Engineer: The target is an archaeal Trm112 family protein: MREGFRIKRKLMDILACPIDKYYPLELHVFEEKEEIVEGLIVCPKCLRWYPIRDEIPEMLPDELREEKDDLPFLEKWKDRIPKKILLEGKPFNLRKKAET

The starting binder is a nanobody, numbered sequentially along its chain: QVQLVESGGGLVQAGGSLRLSCAVSGRISSRHLFGWFRQAPGKEREFVATIYSKGDKSLYADSVKGRFTISRDTAKNMVFLQMNSLKIEDTALYYCAVRFNYGYTDVTDEPYYNYWGQGTQVTVSS

In silico complex, binder last:
């Protein structure tokens, strides 16, 4: 039994960026069964990205984001994530590694 | 089906310290925010602090920064608020709350916390 709010495609009709309030956000689905299991929600205005992990969107402000969790997520899905987000995404991105 | 029970409130002199505890029971998602809110007599309930379930990152209201520390014991399923350098204006009923993450809302906004405790009274005297 899950008490969290699962992400569905229809929910994208009402989701706005928690930082700049921009709507609509972009949804990228990486793994899906009956629900979206893994994915990425992107604000096209500020380039902040929000992971969907185990069906739960983690739409946290920058102050609560953890680099140690965010960078591995980007690495795991880098072949599926838009290059713009990998290089310019906020709050964390892979720009250092891409420059080598 | 989530229950939150606060404890540790009481009477304390200004400049003193107090530690609030929140026991969490029931099933919650692996990703959530715990928060402390407070309500002084005649005032609206206001945000105090929040901590994310997966990290050690915390967010505080400006009025308590540097004096209060939110923390969590995952093994015991407890949340704490260490309150130091207490002021008379910290007198309030303190609530523990939990929220599951959703988009488009401010993490300090009271209406988006899913479950609440009944509160524990903190009274700071001169």
């Amino acid at each position: 039994m899950r008490e969290g709010f699962r992400i569905k495609r229809k929910l994208m009709d009402i989701l706005a960026c928690p930082i700049d309030k921009y709507y609509p956000l972009e949804l990228h689905v990486f793994e899906e069964k009956e629900e979206i299991v893994e994915g990425l929600i992107v604000c096209p205005k500020c380039l902040r990205w929000y992971p969907i992990r185990d069906e739960i969107p983690e739409m946290l402000p920058d102050e609560l984001r953890e680099e140690k969790d965010d960078l591995p997520f980007l690495e795991k899905w880098k072949d599926r994530i838009p290059k713009k987000i990998l290089l310019e995404g906020k709050p964390f991105n892979l720009r250092k590694k891409a420059e080598t | 089906q989530v229950q939150l029970v606060e404890s540790g409130g009481g009477l304390v002199q200004a400049g003193g310290s107090l530690r609030l505890s929140c026991a969490v029971s029931g099933r919650i998602s692996s990703r959530h925010l715990f928060g402390w809110f407070r309500q002084a007599p005649g005032k609206e309930r206001e945000f105090v602090a929040t901590i994310y379930s997966k990290g050690d990152k915390s967010l505080y209201a400006d009025s308590v920064k540097g004096r209060f520390t939110i923390s969590r014991d995952t093994a015991k399923n407890m949340v704490f608020l260490q309150m130091n350098s207490l002021k008379i204006e910290d007198t309030a009923l303190y609530y523990c709350a939990v929220r599951f993450n959703y988009g488009y809302t401010d993490v300090t906004d009271e209406p988006y916390y899913n479950y609440w405790g009944q509160g524990t009274q903190v009274t700071v005297s001169s």

How does it sit on the target?

Analyst: It has no reliably predicted placement. All structures and outcomes here are computed by a prediction model, with nothing measured in a lab.

Engineer: Which way does Tyr52Leu, in the binder's CDR2 loop, shift predicted affinity?

Analyst: Neither way. With the aromatic ring or the smaller leucine, the binder finds no definite position. The start remains the running best.

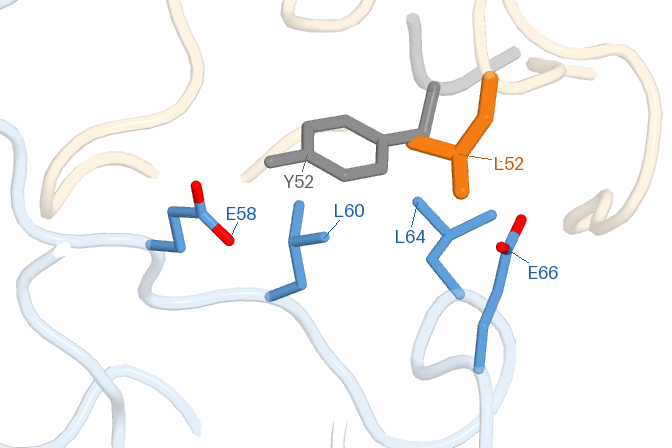
Tyr52Leu near target Glu58, Leu60 and Leu64, with the old side chain gray, the new one orange and target residues blue. In every panel, a dashed line is a polar contact in that particular model; the text follows the consensus of the predictions, so the two can differ.

Engineer: Is Lys54Arg + Lys57Arg + Tyr102His a poorer binder than the running best?

Analyst: It is predicted to be equivalent, so it isn't kept. In CDR2, Arg57 hydrogen-bonds to the backbone of target Glu63 and Arg65, but Arg54 lies near the target's likewise positive Arg53. His102, in CDR3, only grazes target Phe5.

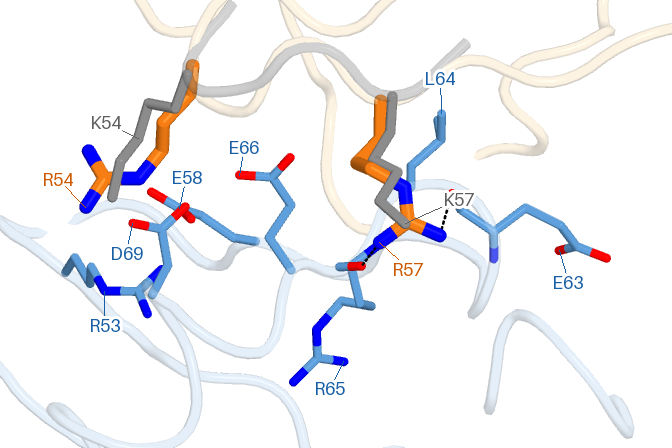
Lys57Arg and Lys54Arg with target Arg53, Glu63, Leu64, Arg65 and Glu66.

Engineer: Would you expect Gly55Arg, in CDR2, to loosen the hold?

Analyst: Yes, the predicted hold loosens, and the swap is dropped. Neither design settles into place, so contacts can't explain why.

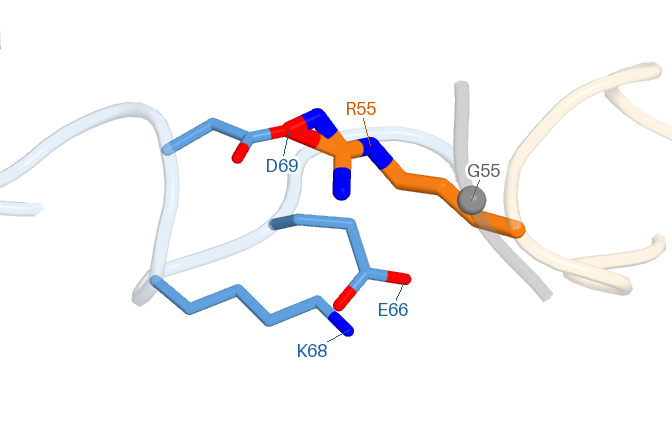
Gly55Arg near target Glu66, Lys68 and Asp69.

Engineer: Is Gly55Asn worth pursuing?

Analyst: Yes, it is predicted to bind better and becomes the running best. The binder now has a defined pose, with Asn55 hydrogen-bonding to the backbone of target Leu64 and resting against Glu66. A short amide may supply an anchor that glycine cannot.

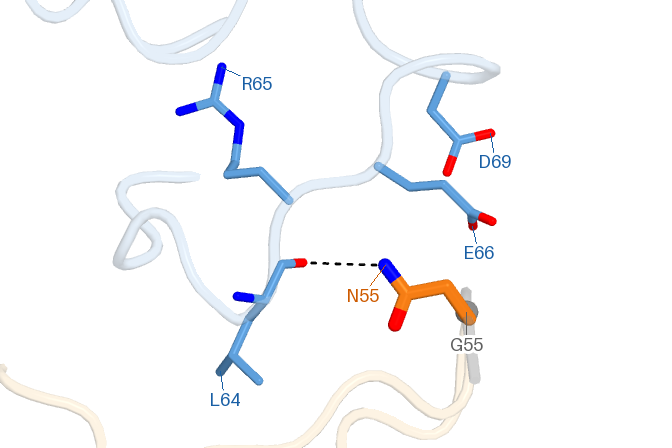
Gly55Asn with target Leu64, Arg65 and Glu66.

Engineer: What does Tyr52Phe do to binding?

Analyst: It greatly weakens predicted binding. Tyr52 lies against target Leu60, and with phenylalanine the pose becomes uncertain. Only the hydroxyl is removed, which suggests that it matters once the binder is seated.

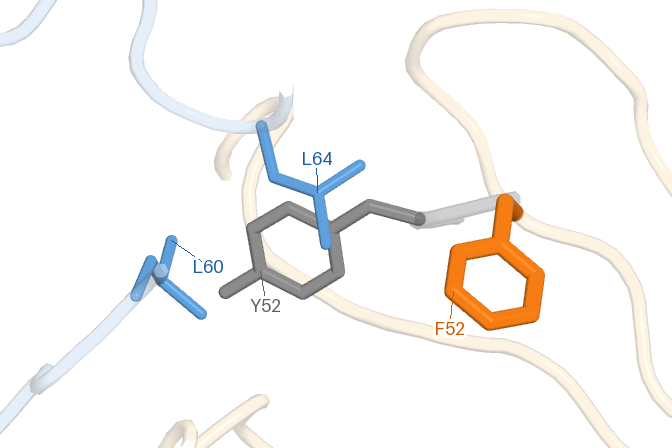
Tyr52Phe beside target Leu60 and Leu64.

Engineer: Is Asn101Asp, in CDR3, worse than the running best?

Analyst: Yes, far worse in the prediction. Asn101 also touches target Leu60, while the aspartate variant has no dependable placement. A negative charge may be costly beside that hydrophobic side chain.

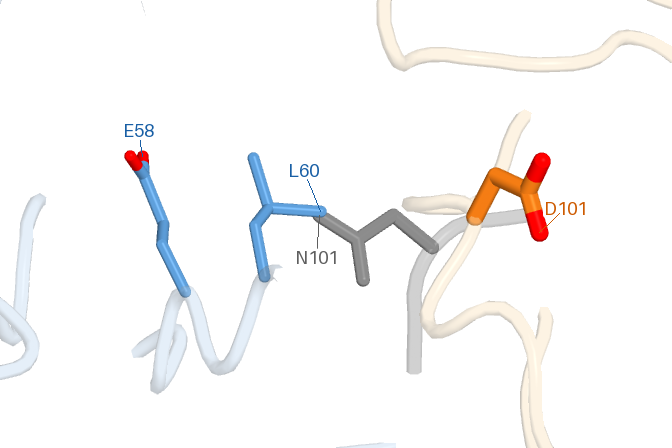
Asn101Asp near target Glu58 and Leu60.

Engineer: Which way does Leu59Asn, in CDR2, move affinity?

Analyst: Sharply downward, by the model. Leu59 leans on target Glu63, and asparagine leaves the binder without a clear pose. The position probably needs leucine's nonpolar surface.

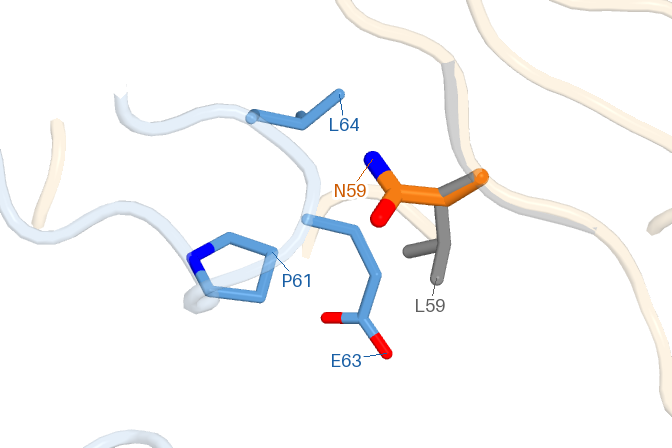
Leu59Asn, laid onto the earlier design's pose, with target Pro61, Glu63 and Leu64.

Engineer: Is Asn55Lys a poorer binder?

Analyst: Yes, it is predicted to be much poorer. The hydrogen bond to target Leu64 disappears along with the defined pose. Arginine also fared badly here, so the site seems to prefer a compact neutral amide to a long positive chain, despite the target's nearby Glu66.

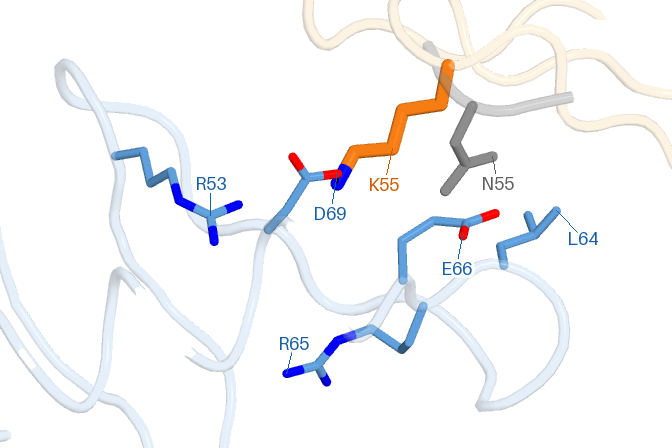
Asn55Lys near target Leu64, Arg65, Glu66 and Asp69.

Engineer: Would Thr50Phe, at the base of CDR2, loosen the hold?

Analyst: Yes, the computed hold is far looser. Thr50 just brushes target Leu64, and the phenylalanine variant has no settled position. There may be too little room for a ring. The Gly55Asn design remains the running best.

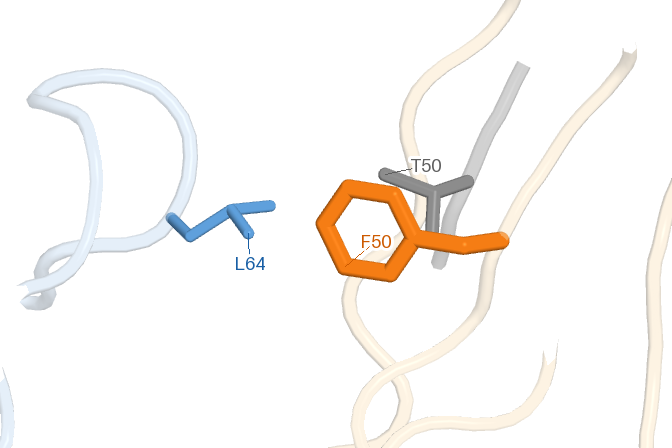
Thr50Phe beside target Leu64.

Engineer: Is Lys54Arg + Gly103Thr + Thr105Gly worth pursuing?

Analyst: Yes, it is predicted to bind far better, and all three swaps carry forward. Lys54 formed a salt bridge with target Glu58; Arg54 pairs with Asp69 instead and lies against Arg53, despite their like charges. In CDR3, Gly103 made a backbone hydrogen bond with target Met59, whereas Thr103 nestles against the hydrophobic Phe5, Leu15 and Pro57. Position 105 makes no lasting contact either way. The binder's Lys57, Leu59 and Asn101 also gain contacts, but no single swap can take the credit.

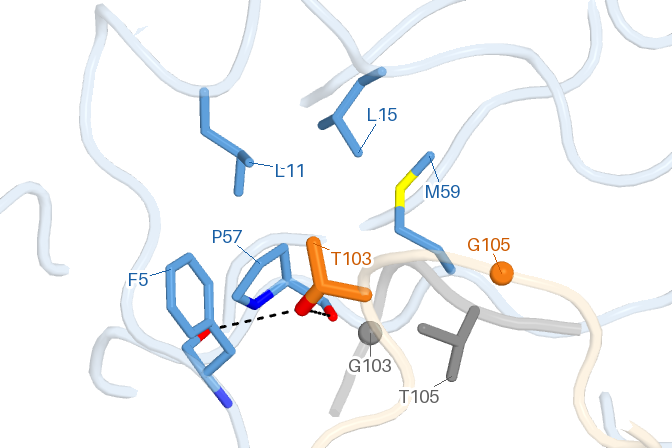
Gly103Thr and Thr105Gly with target Phe5, Leu15, Pro57 and Met59.

Engineer: What does Tyr102Leu do?

Analyst: It strengthens predicted binding and joins the running best. Tyr102 lay against target Glu58 and Leu60. Leu102 touches Ile56 and Glu58 and forms a backbone-to-backbone hydrogen bond with Met59. Perhaps the smaller hydrophobic side chain lets the two backbones meet. The binder's Thr50 also settles against target Leu64, though Asn101 and Thr103 leave target Phe5.

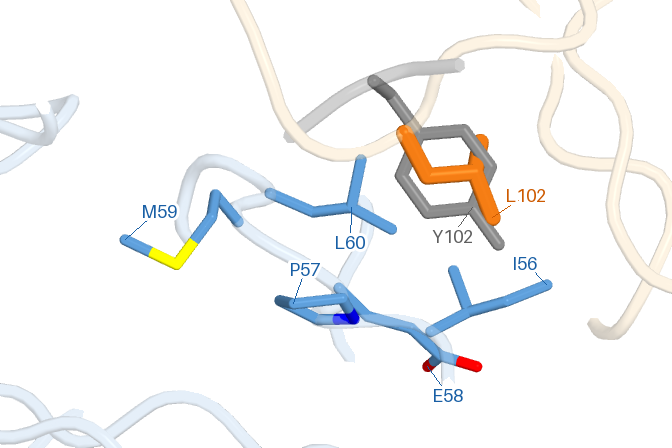
Tyr102Leu with target Ile56, Glu58, Met59 and Leu60.

Engineer: Is Leu33Ile + Lys57Ser + Tyr104Asp worse than the running best?

Analyst: Yes, it is predicted to be far worse. Position 33, in CDR1, skims the target either way. Lys57 spanned target Glu63, Leu64 and Arg65; serine keeps only Leu64 and adds a hydrogen bond to Glu66. Tyr104 covered target Ile14 and Leu15, which aspartate abandons. The pose shifts, and binder Asp106 loses its salt bridge to target Lys21. Lost hydrophobic packing is a plausible cause, but the swaps can't be separated.

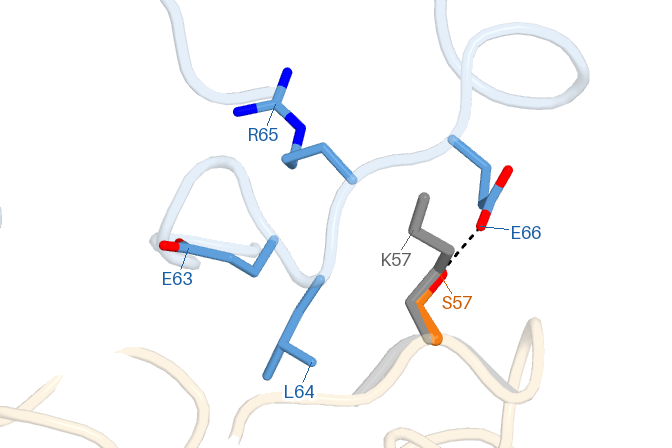
Lys57Ser with target Glu63, Leu64, Arg65 and Glu66.

Engineer: Where does Arg54Gln + Ser58Leu + Thr103Val send affinity?

Analyst: Downward, in the prediction. Gln54 gives up the salt bridge to target Asp69, and position 58, in CDR2, stays on the fringe. Val103 adds contact with target Phe5 and Met59 but lacks the hydroxyl for threonine's hydrogen bond to the Pro57 backbone. The polar losses may outweigh the added packing, though no swap is isolated.

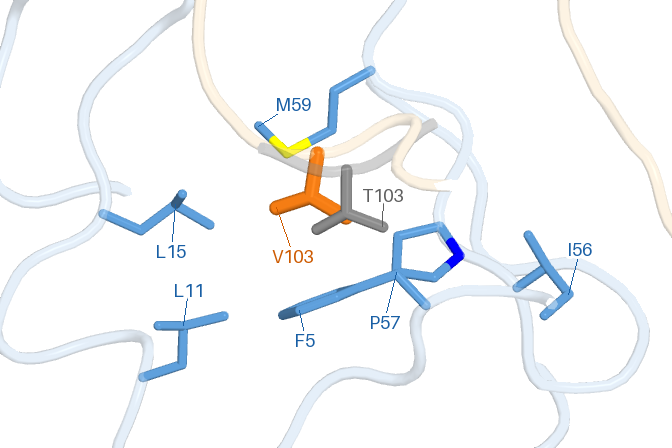
Thr103Val with target Phe5, Leu15, Pro57 and Met59.

Engineer: Is Ile28Thr + Lys57Arg + Ser58Ala a poorer binder?

Analyst: No, it is modelled as equivalent, and the running best stands. Position 28, in CDR1, stays off the target, and 58 hardly reaches it. Arg57 trades some of lysine's packing for hydrogen bonds to the backbone of target Glu63 and Arg65. Elsewhere, Thr103 leaves target Leu15 and Asp106 leaves target Lys21, so gains and losses may cancel.

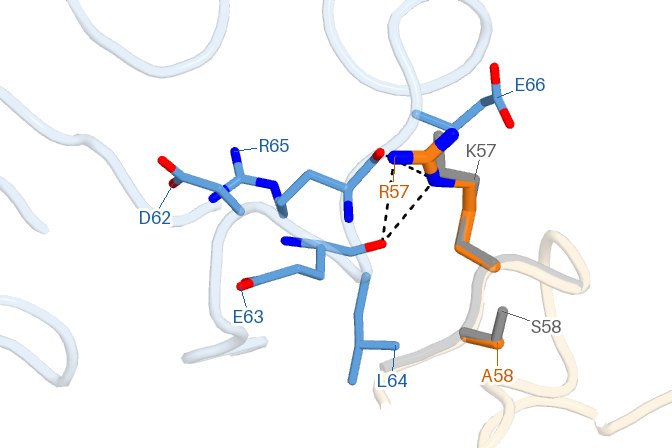
Lys57Arg and Ser58Ala with target Glu63, Leu64, Arg65 and Glu66.

Engineer: Would you expect Phe100Gln, in CDR3, to loosen the hold?

Analyst: No, the predicted hold is unchanged. Neither side chain engages the target consistently, which probably explains the tolerance.

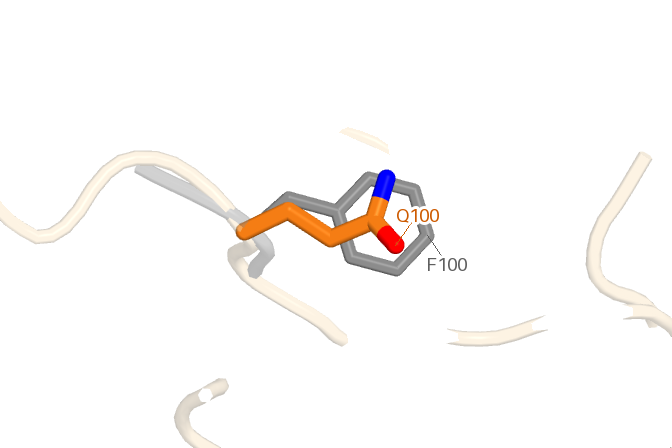
Phe100Gln, with no target residue close enough to draw.

Engineer: Is Pro111Gly, further along CDR3, worth pursuing?

Analyst: Not for binding, which is predicted to stay about the same. Neither residue maintains contact with the target. The binder's Tyr104 lets go of target Ile14, and Asp106 of target Lys21, suggesting those contacts are dispensable.

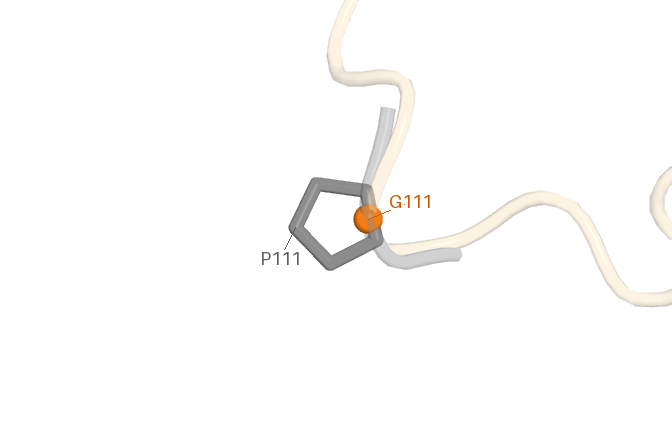
Pro111Gly, with no target residue near enough to show.

Engineer: What does Leu102Gln do to binding?

Analyst: It weakens predicted binding severely. Leucine's packing on target Ile56 and Glu58 and its backbone bond to Met59 all go, leaving glutamine just grazing Pro57. The binder's Thr50, Lys57 and Leu59 lose contacts too. The two side chains are similar in size, so hydrophobic character appears to matter here.

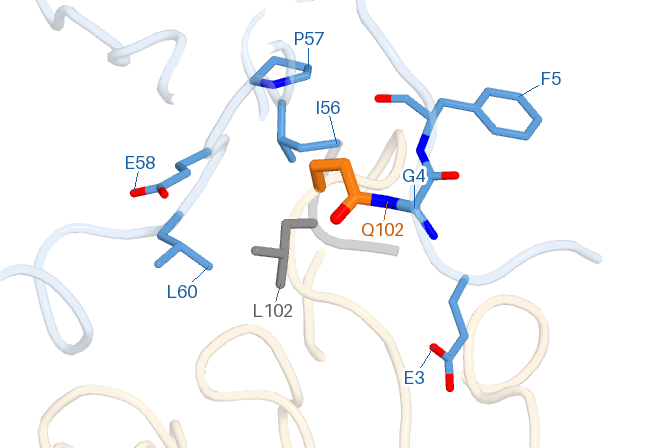
Leu102Gln with target Ile56, Pro57, Glu58 and Leu60.

Engineer: Is Val107Tyr, in CDR3, worse than the running best?

Analyst: Yes, it is predicted to be worse. Val107 sits against target Pro61 and Leu64. Tyrosine reaches Met59, Leu60 and Pro61 and hydrogen-bonds to the Met59 backbone, but leaves Leu64. Meanwhile, Leu102 loses target Ile56 and Tyr104 loses target Ile14. The bulky ring may unsettle the rest of the loop.

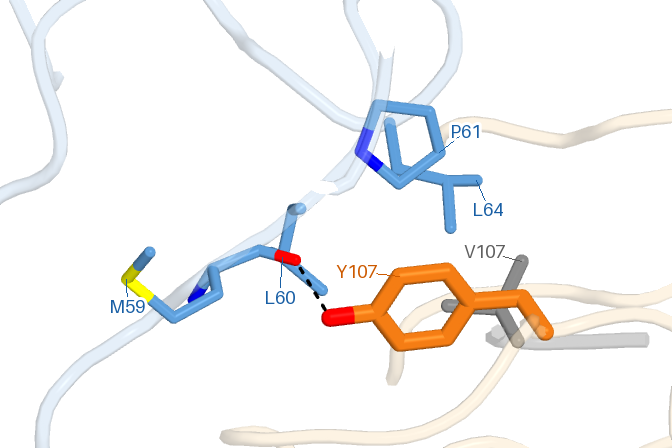
Val107Tyr with target Met59, Leu60, Pro61 and Leu64.

Engineer: Which way does Leu33Tyr shift affinity?

Analyst: Downward, by the model. Tyrosine presses against target Leu60 and Leu64, which leucine only skimmed, but Thr50 loses target Leu64 and Lys57 loses target Glu63. The added bulk may displace CDR2.

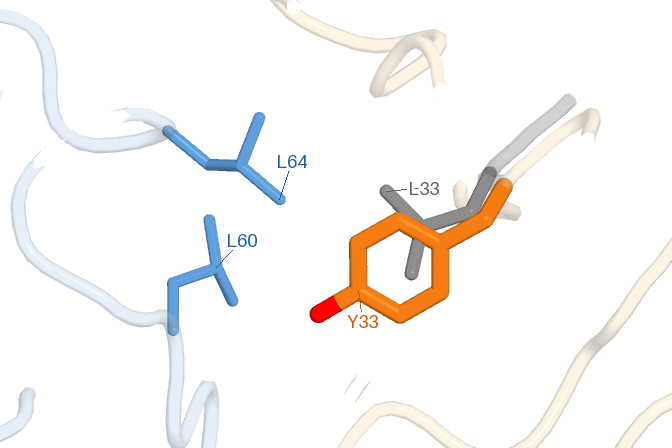
Leu33Tyr beside target Leu60 and Leu64.

Engineer: Which design is best overall?

Analyst: The one carrying Lys54Arg + Gly55Asn + Tyr102Leu + Gly103Thr + Thr105Gly. It has a confidently modelled interface and is predicted to bind far better than the start: QVQLVESGGGLVQAGGSLRLSCAVSGRISSRHLFGWFRQAPGKEREFVATIYSRNDKSLYADSVKGRFTISRDTAKNMVFLQMNSLKIEDTALYYCAVRFNLTYGDVTDEPYYNYWGQGTQVTVSS

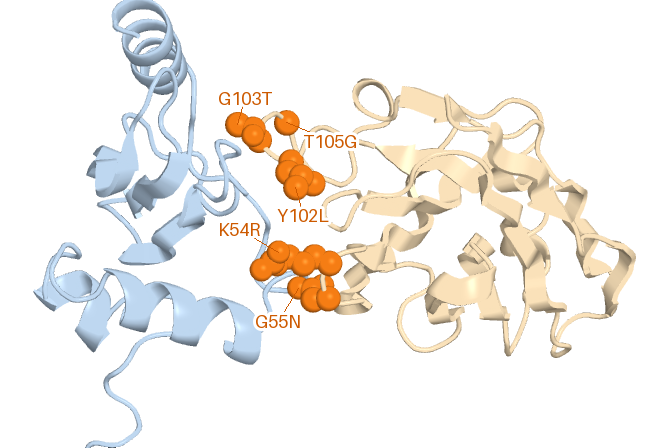
The whole final complex, with the target pale blue, the binder pale orange and side chains that differ from the start as orange spheres.

Engineer: What does this target want from a binder?

Analyst: The predictions favor close-fitting hydrophobic cover of the target's Ile56-to-Glu66 loop, secured by hydrogen bonds to its backbone. In CDR3, that means leucine at 102, paired with target Met59, and compact valine at 107. Thr103 and Tyr104 reach target Leu15, though their support comes only from combined swaps.

In CDR2, they favor asparagine at 55 for the target's Leu64 backbone, nonpolar leucine at 59, and tyrosine at 52, which hydrogen-bonds to target Glu58 in the final model. Lysine or arginine seems acceptable at 57. Around this core, binder Arg54 pairs with target Asp69, and binder Arg31 with target Asp54 and Glu58.

The predictions discourage aromatic bulk at 33, 50 and 107, long positive side chains at 55, aspartate at 101, polar amides at 59 and 102, and removing the hydroxyl at 52. They give little reason to favor a new contact that costs its neighbors theirs.